Our target is a putative MYB transcription factor family protein from Spermatophyta, possibly just one domain of it.

The target sequence: MVRPPCCDRLNVKRGLWTAEEDAKMLAHVSKHGTGNWTAVPKKAGLQRCGKSCRLRWTNYLRPDLKHDSFTPKKRK

The starting nanobody, numbered sequentially along its chain: QVQLQESGGGLVQPGGSLRLSCAASGRIDGVAFYSWFRQAPGKEREFVAVALWDSDRAFYADSVQGRFTVSRDDAKNTVYLQMNSLKPEDTAVYYCAITKRYSDDRLISYWGQGTQVTVSA

Co-folded model of the target and the binder:
């Protein structure tokens, strides 16, 4: 997916998220909640923009996301 | 794909310790990280800890930092949560999860059935 230009600031990483970045997100949300996505990169120690952090949490990391037998997600 | 079986829960007094086990079976290739969550009655499931599969890095909720430790025994395909200095507030059903990478950076998580930990005052 092409990221929006607002994630093109200096020192903002692009591309695939790593397991360490995902783990930092899980720990951050536990401590601070899901408010104020703009502050997340600094507080979580991530080189991502706030929009990228929000999308990663919302689409992949939330603990209430479950494998759905009707989804096209692959099992391998 | 991955089946998880938790054990080690029980009743313990405040200040006590427990070690939870989570035995994994099935295909464990491509695992990105493993984690522990807990859920008290009437509350949402809460993050406890996460550890990277391919390194020694682990991260903890503030409420358990310094008291809980995650570890893994590769020979047994088992992950652990060592819980020390337990408090009544730690009372919950504890769940382990293993999260695999299955495409570019897409994730799928497998969850255990949970094990009850009760810390009675």
């Amino acid at each position: 997916m092409v990221r929006p230009p607002c994630c093109d600031r200096l020192n903002v990483k692009r591309g695939l998220w790593t397991a360490e970045e995902d783990a930092k997100m899980l720990a951050h949300v536990s401590k601070h909640g899901t408010g104020n996505w703009t502050a997340v990169p600094k507080k979580a120690g991530l080189q991502r923009c706030g929009k990228s952090c929000r999308l990663r949490w919302t689409n992949y990391l939330r603990p209430d996301l479950k494998h759905d037998s009707f989804t096209p997600k692959k099992r391998k | 794909q991955v089946q998880l079986q938790e054990s080690g829960g029980g009743l313990v007094q405040p200040g006590g310790s427990l070690r939870l086990s989570c035995a994994a079976s099935g295909r464990i290739d491509g695992v990105a990280f493993y984690s522990w969550f807990r859920q008290a009655p009437g509350k949402e499931r809460e993050f406890v800890a996460v550890a990277l599969w391919d390194s020694d890095r682990a991260f903890y909720a503030d409420s358990v930092q310094g008291r809980f430790t995650v570890s893994r025994d590769d020979a047994k395909n088992t992950v652990y949560l060592q819980m020390n200095s337990l408090k009544p507030e730690d009372t919950a059903v504890y769940y382990c999860a293993i999260t695999k990478r299955y495409s570019d950076d897409r994730l799928i998580s497998y969850w255990g059935q949970g094990t009850q930990v009760t810390v009675s005052a």

Every structure and binding effect here is a prediction from computer-modelled interfaces, and none has been measured.

We begin with Y102->F and D104->G, both in the binder's CDR3, and the predicted verdict is stabilizing for binding. Y102 lies against the target's K73 and K74, while F102 finds no lasting partner. D104 rests on target L16, which glycine only brushes. Elsewhere, binder F33 picks up target A19. These contacts don't readily explain the gain, and neither substitution can claim it alone. The pair becomes the current lead.

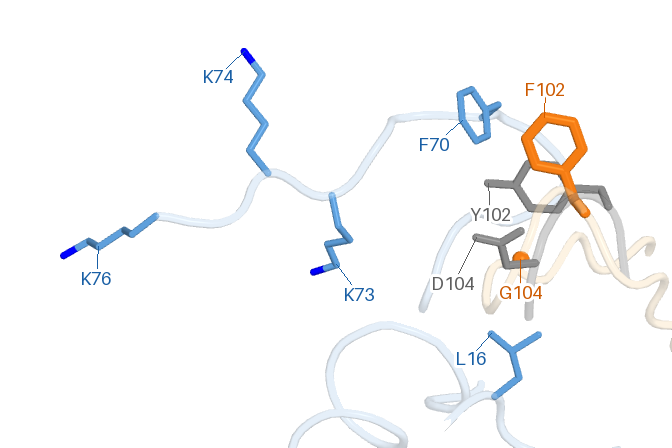
Y102->F and D104->G, with old side chains in gray, new ones in orange, and target residues including L16, K73 and K74 in blue. Each close-up shows one of several predicted models, with close polar atoms joined by dashes; the text follows the consensus of the predictions, so the two can differ.

Next, A32->E in CDR1 with L52->Y in CDR2: a worse binder, by prediction. Originally, A32 grazes the target's A19, and L52 sits against A19 and E20. The variant docks differently, with E32 at target P63 and Y52 touching L26 and P63 while hydrogen-bonding to the L61 backbone. Perhaps the larger side chains don't suit the original site. We drop both.

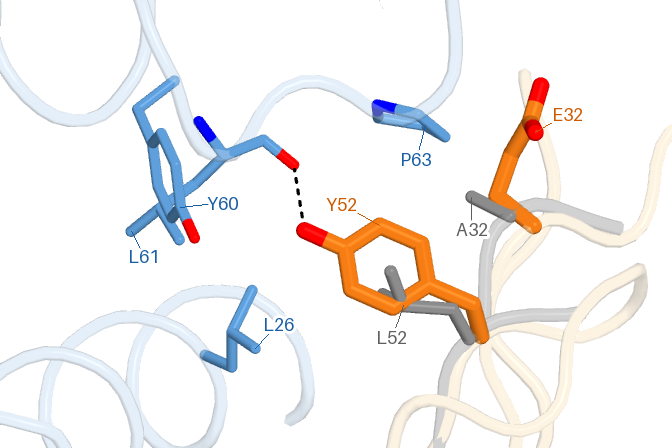
A32->E and L52->Y near target L26, L61 and P63, with the old binder laid onto the new pose.

What happens to predicted binding with R101->W and S109->V, both in CDR3, is that it goes down. The binder again changes pose. Position 101 moves from skimming the target's T18 and A19 to lying against R62, P63 and D64, and position 109 trades target H67 for H32. With everything displaced, we can't separate the two effects, and the current lead stays.

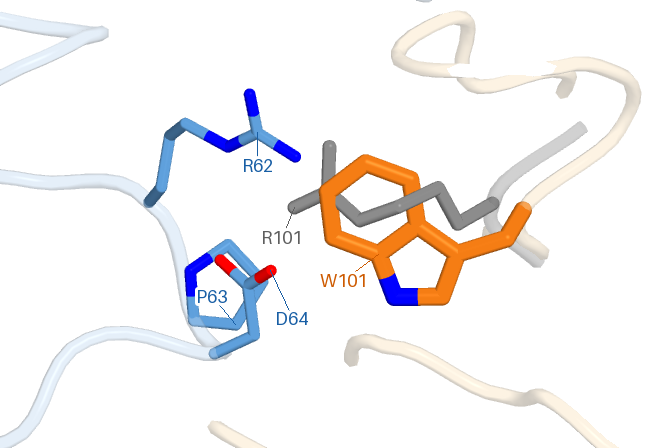
R101->W near target R62, P63 and D64, with the old binder laid onto the new pose.

In the same loop, G104->L with S109->G renders the binder far less potent at binding the target, as modelled. G104 lightly touches target L16 and S109 meets H67, but the variant has no reliable placement. Adding bulk at one point and flexibility at another may unsettle CDR3. Neither is kept.

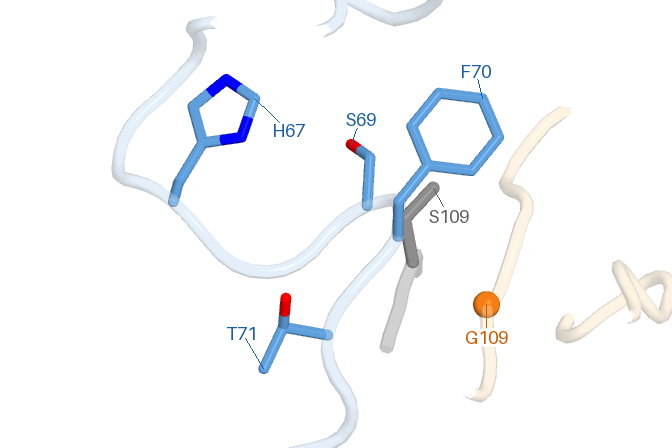
S109->G, with target H67, S69, F70 and T71.

In the F33->L variant, the computed interaction with the target is weakened. This CDR1 phenylalanine spreads across A19, D22 and L26 on a target helix, whereas leucine reaches only A19. In this setting the smaller side chain seems to leave that surface poorly covered, so the current lead keeps F33.

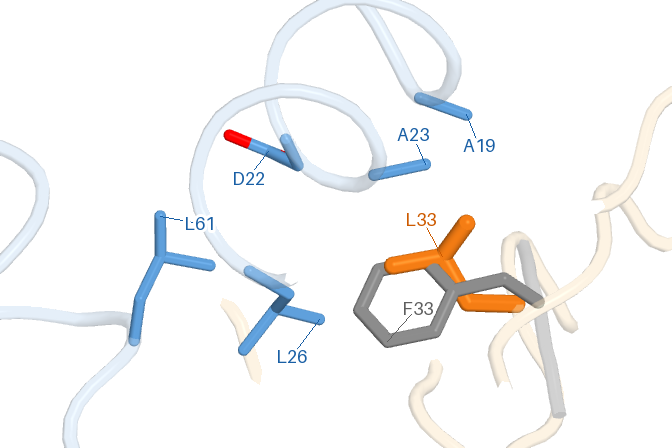
F33->L, with target A19, D22, A23 and L26.

After L52->A in CDR2 and D105->W in CDR3, the expected affinity is much lower. Alanine shortens the side chain that covers the target's A19 and E20. Tryptophan replaces an aspartate that touches target L16, hydrogen-bonds to the W17 backbone, and holds R56 through both a salt bridge and a backbone hydrogen bond. No convincing complex emerges. Either loss could be responsible, and we discard both substitutions.

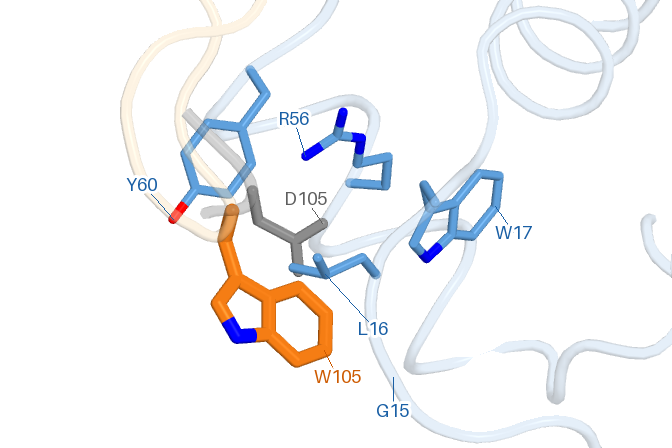
D105->W, with target L16, W17, R56 and Y60.

The next step is S109->R in CDR3, and it is predicted to stabilize binding. Serine rests against target H67, while arginine hydrogen-bonds to the backbone of L61 and R62, where a helix gives way to a loop. Its long side chain ends in hydrogen-bond donors well suited to backbone carbonyls, which plausibly explains the gain. This becomes the current lead.

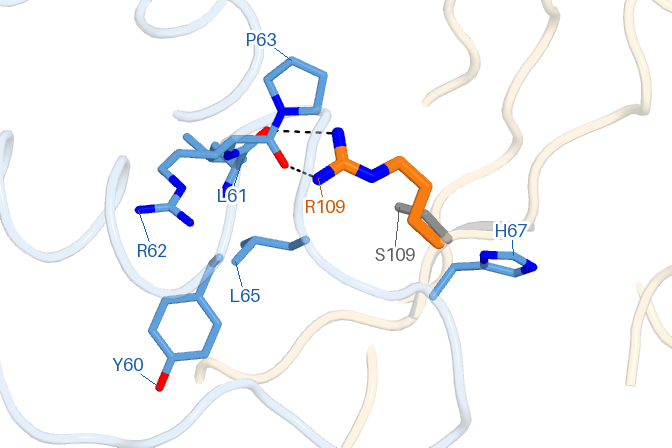
S109->R, with target L61, R62, P63 and H67.

V50->K, in CDR2: a far worse binder in the model. Valine nestles against the target's A23 and L26, and with lysine there is no dependable docking. A long, charged side chain is probably costly to bury against this nonpolar patch. Valine stays.

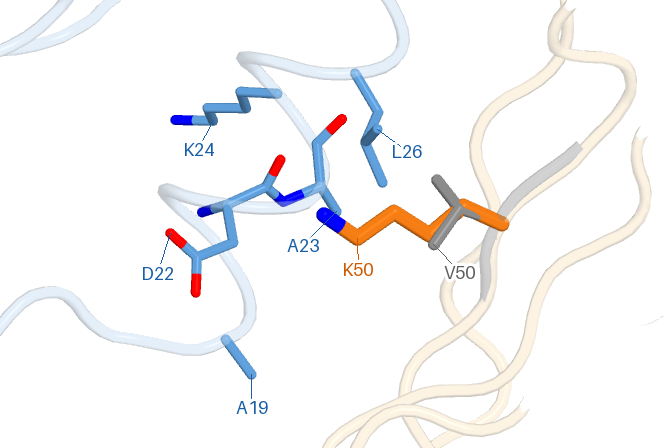
V50->K near target A23 and L26, with the variant laid onto the earlier design's pose.

With R109->N, predicted binding goes down. The arginine's bonds to the backbone of target L61 and R62 disappear, and N109 makes a backbone hydrogen bond with H67 instead. Asparagine is polar but probably too short to reach the same site, so we keep arginine.

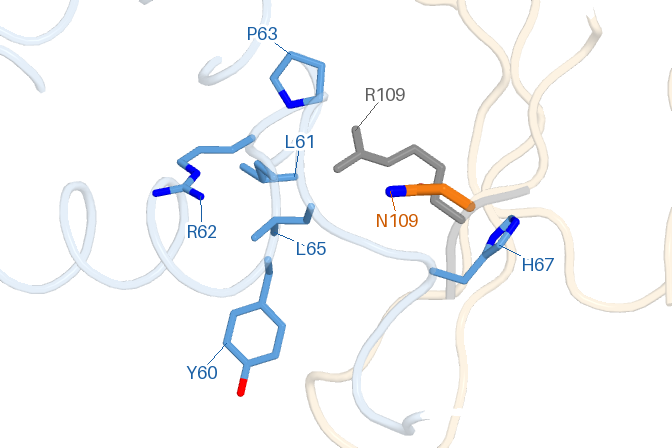
R109->N, with target L61, R62 and H67.

Now F33->L in CDR1, together with T99->L in CDR3, makes the binder more potent at binding the target, according to the prediction. L33 touches target A19, D22 and A23, giving up the phenylalanine's contact with L26. T99 has no consistent partner, but L99 just reaches target L26, Y60 and L61. Binder F102 also gains F70, and D105 settles against W17 and R56.

Remember that F33->L alone fared worse. L99 may complement the smaller residue at 33, but it is never tried alone, and R109 has also arrived since then. We carry the pair into the current lead.

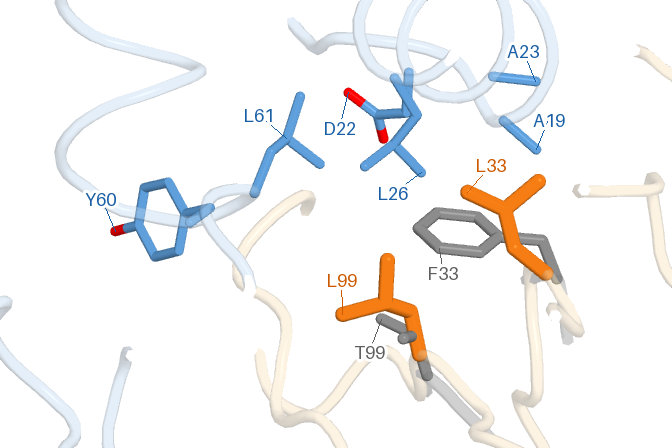
F33->L and T99->L, with target A19, D22, A23, L26, Y60 and L61.

In the R109->M variant, the modelled interaction is greatly weakened, and the binder finds no trustworthy position. Methionine is long and flexible, but it cannot donate the hydrogen bonds that arginine makes to the target's L61 and R62 backbone. Length alone is evidently not enough, and R109 remains.

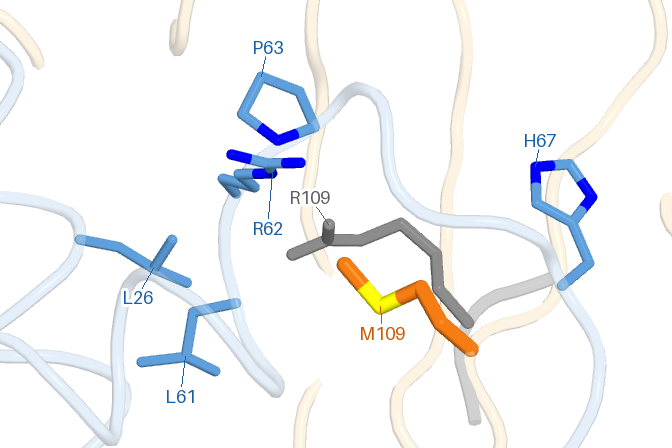
R109->M, with target L61, R62, P63 and H67.

After R57->S in CDR2, the predicted affinity is lower. Arginine forms a salt bridge with the target's E20, while the short, neutral serine makes no persistent contact. That charge pair appears to be useful, and we retain it.

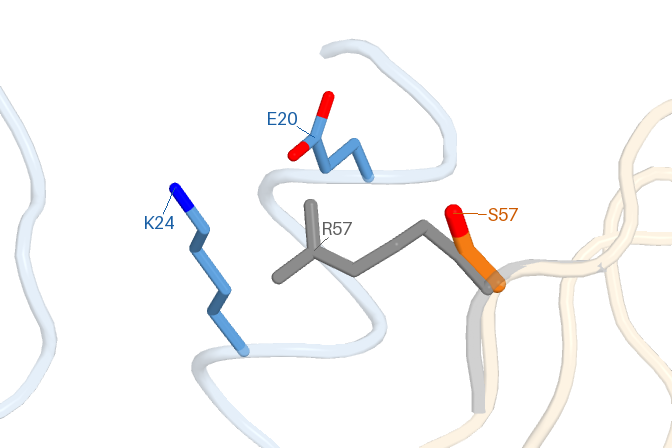
R57->S, with target E20 and K24.

For L33->W in CDR1 with D105->I in CDR3, the computed verdict is strongly destabilizing. Tryptophan keeps target A19 and D22 and adds a hydrogen bond to D22, but loses A23. Isoleucine keeps none of the aspartate's hold on target L16, W17 and R56.

The binder also shifts. Its R45 meets target P63, and its R109 bonds to the Y60 backbone and leans on L61, while its F102 and R106 let go of F70 and Y60, respectively. Losing the aspartate is a plausible cause, though tryptophan's bulk may contribute. We take neither.

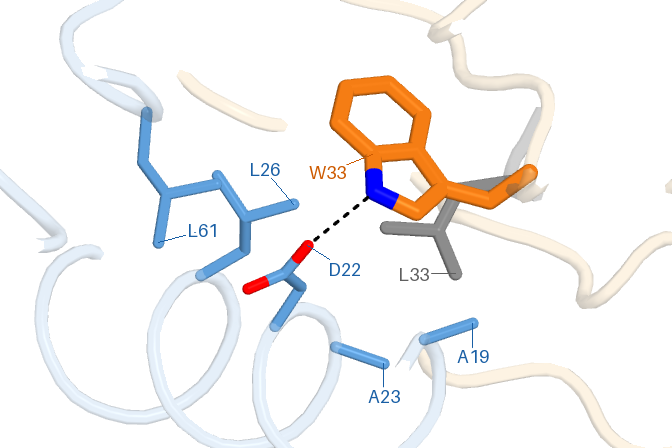
L33->W, with target A19, D22, A23 and L26.

I108->L, in CDR3: essentially no change in predicted binding. Both isomers lie against target H67, suggesting that the exact branching matters little here. Binder F102 loses target F70 with no clear net cost. The current lead keeps isoleucine.

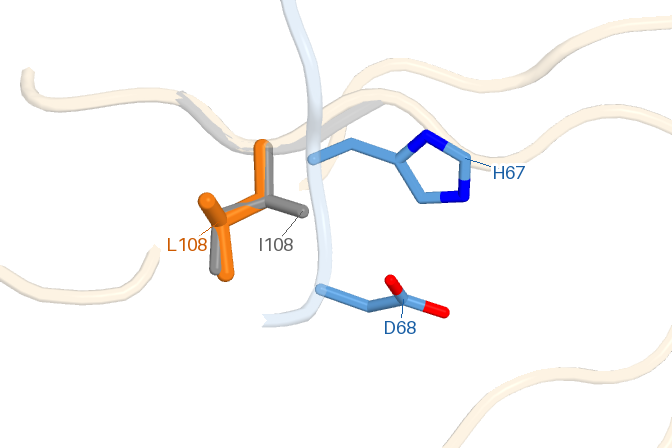
I108->L, with target H67 and D68.

What happens to expected binding with D105->S is that it falls. Serine preserves the backbone hydrogen bond with target R56, but loses the salt bridge and the contacts with L16 and W17. Binder L107 also slips off target Y60. This step changes only the CDR3 aspartate, so it is our clearest evidence that the carboxylate matters. D105 stays.

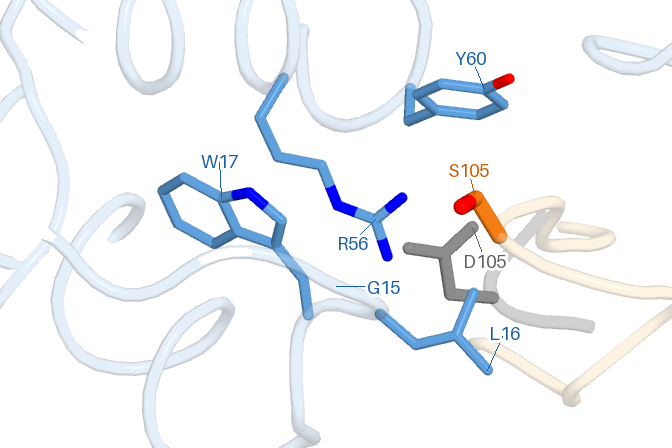
D105->S, with target L16, W17, R56 and Y60.

V50->H in CDR2 with R109->E in CDR3 renders the binder much less potent in the prediction, with no credible bound arrangement. Histidine brings a polar ring to the valine's place against target A23 and L26. Glutamate puts negative charge where arginine donates hydrogen bonds to the L61 and R62 backbone. Either could be damaging, and neither is adopted.

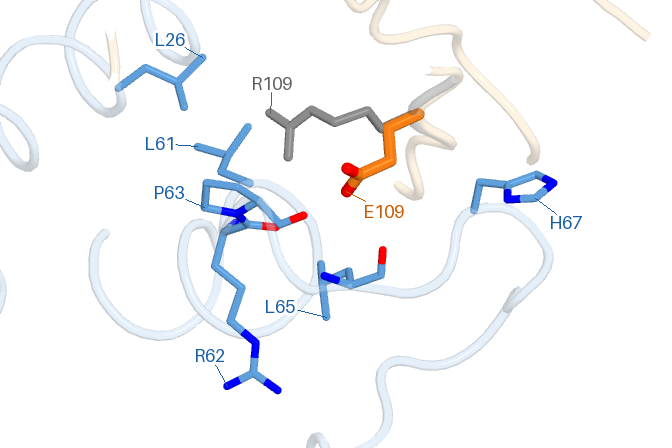
R109->E near target L61, R62 and P63, with the variant laid onto the earlier design's pose.

The best design overall therefore carries F33->L, T99->L, Y102->F, D104->G and S109->R. It is predicted to bind far better than the starting nanobody, though confidence in its modelled interface is only moderate.

Its sequence: QVQLQESGGGLVQPGGSLRLSCAASGRIDGVALYSWFRQAPGKEREFVAVALWDSDRAFYADSVQGRFTVSRDDAKNTVYLQMNSLKPEDTAVYYCAILKRFSGDRLIRYWGQGTQVTVSA

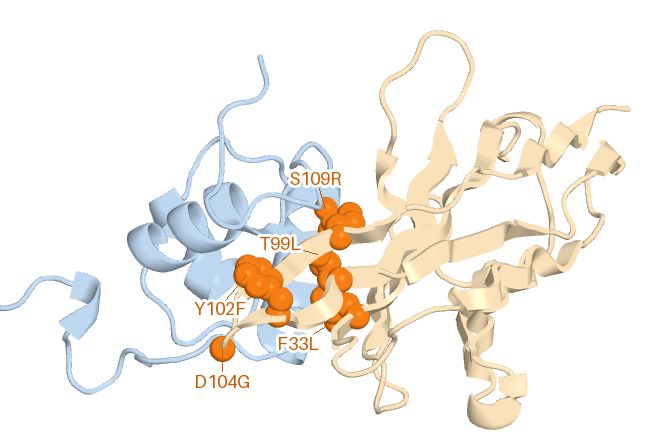
The whole final complex, with the target pale blue, the binder pale orange, and side chains that differ from the start as orange spheres.

So what does this target want? Along its helix from A19 to K31, the predictions favor nonpolar cover from binder L33, V50 and L52, with an arginine at binder position 57 to pair with target E20. Leucine at 33 is favored only in the design that also has L99 and R109. Binder F47, F59 and D62 line this helix too, and F37 and W111 meet target P63, though none of these is varied.

In CDR3, the predictions favor an aspartate at 105, facing target W17 and R56, and an arginine at 109, reaching the backbone of target L61 and R62. Between them, binder R106 and L107 cover target Y60, and either isoleucine or leucine serves at 108 against H67.

They argue against lysine at binder position 50, against giving up the charge at 57 or 105, and against replacing R109 with a short polar or a nonpolar side chain. Larger aromatics at 33, 52, 101 and 105 also fare poorly, but they appear only in paired substitutions, so that warning is more tentative.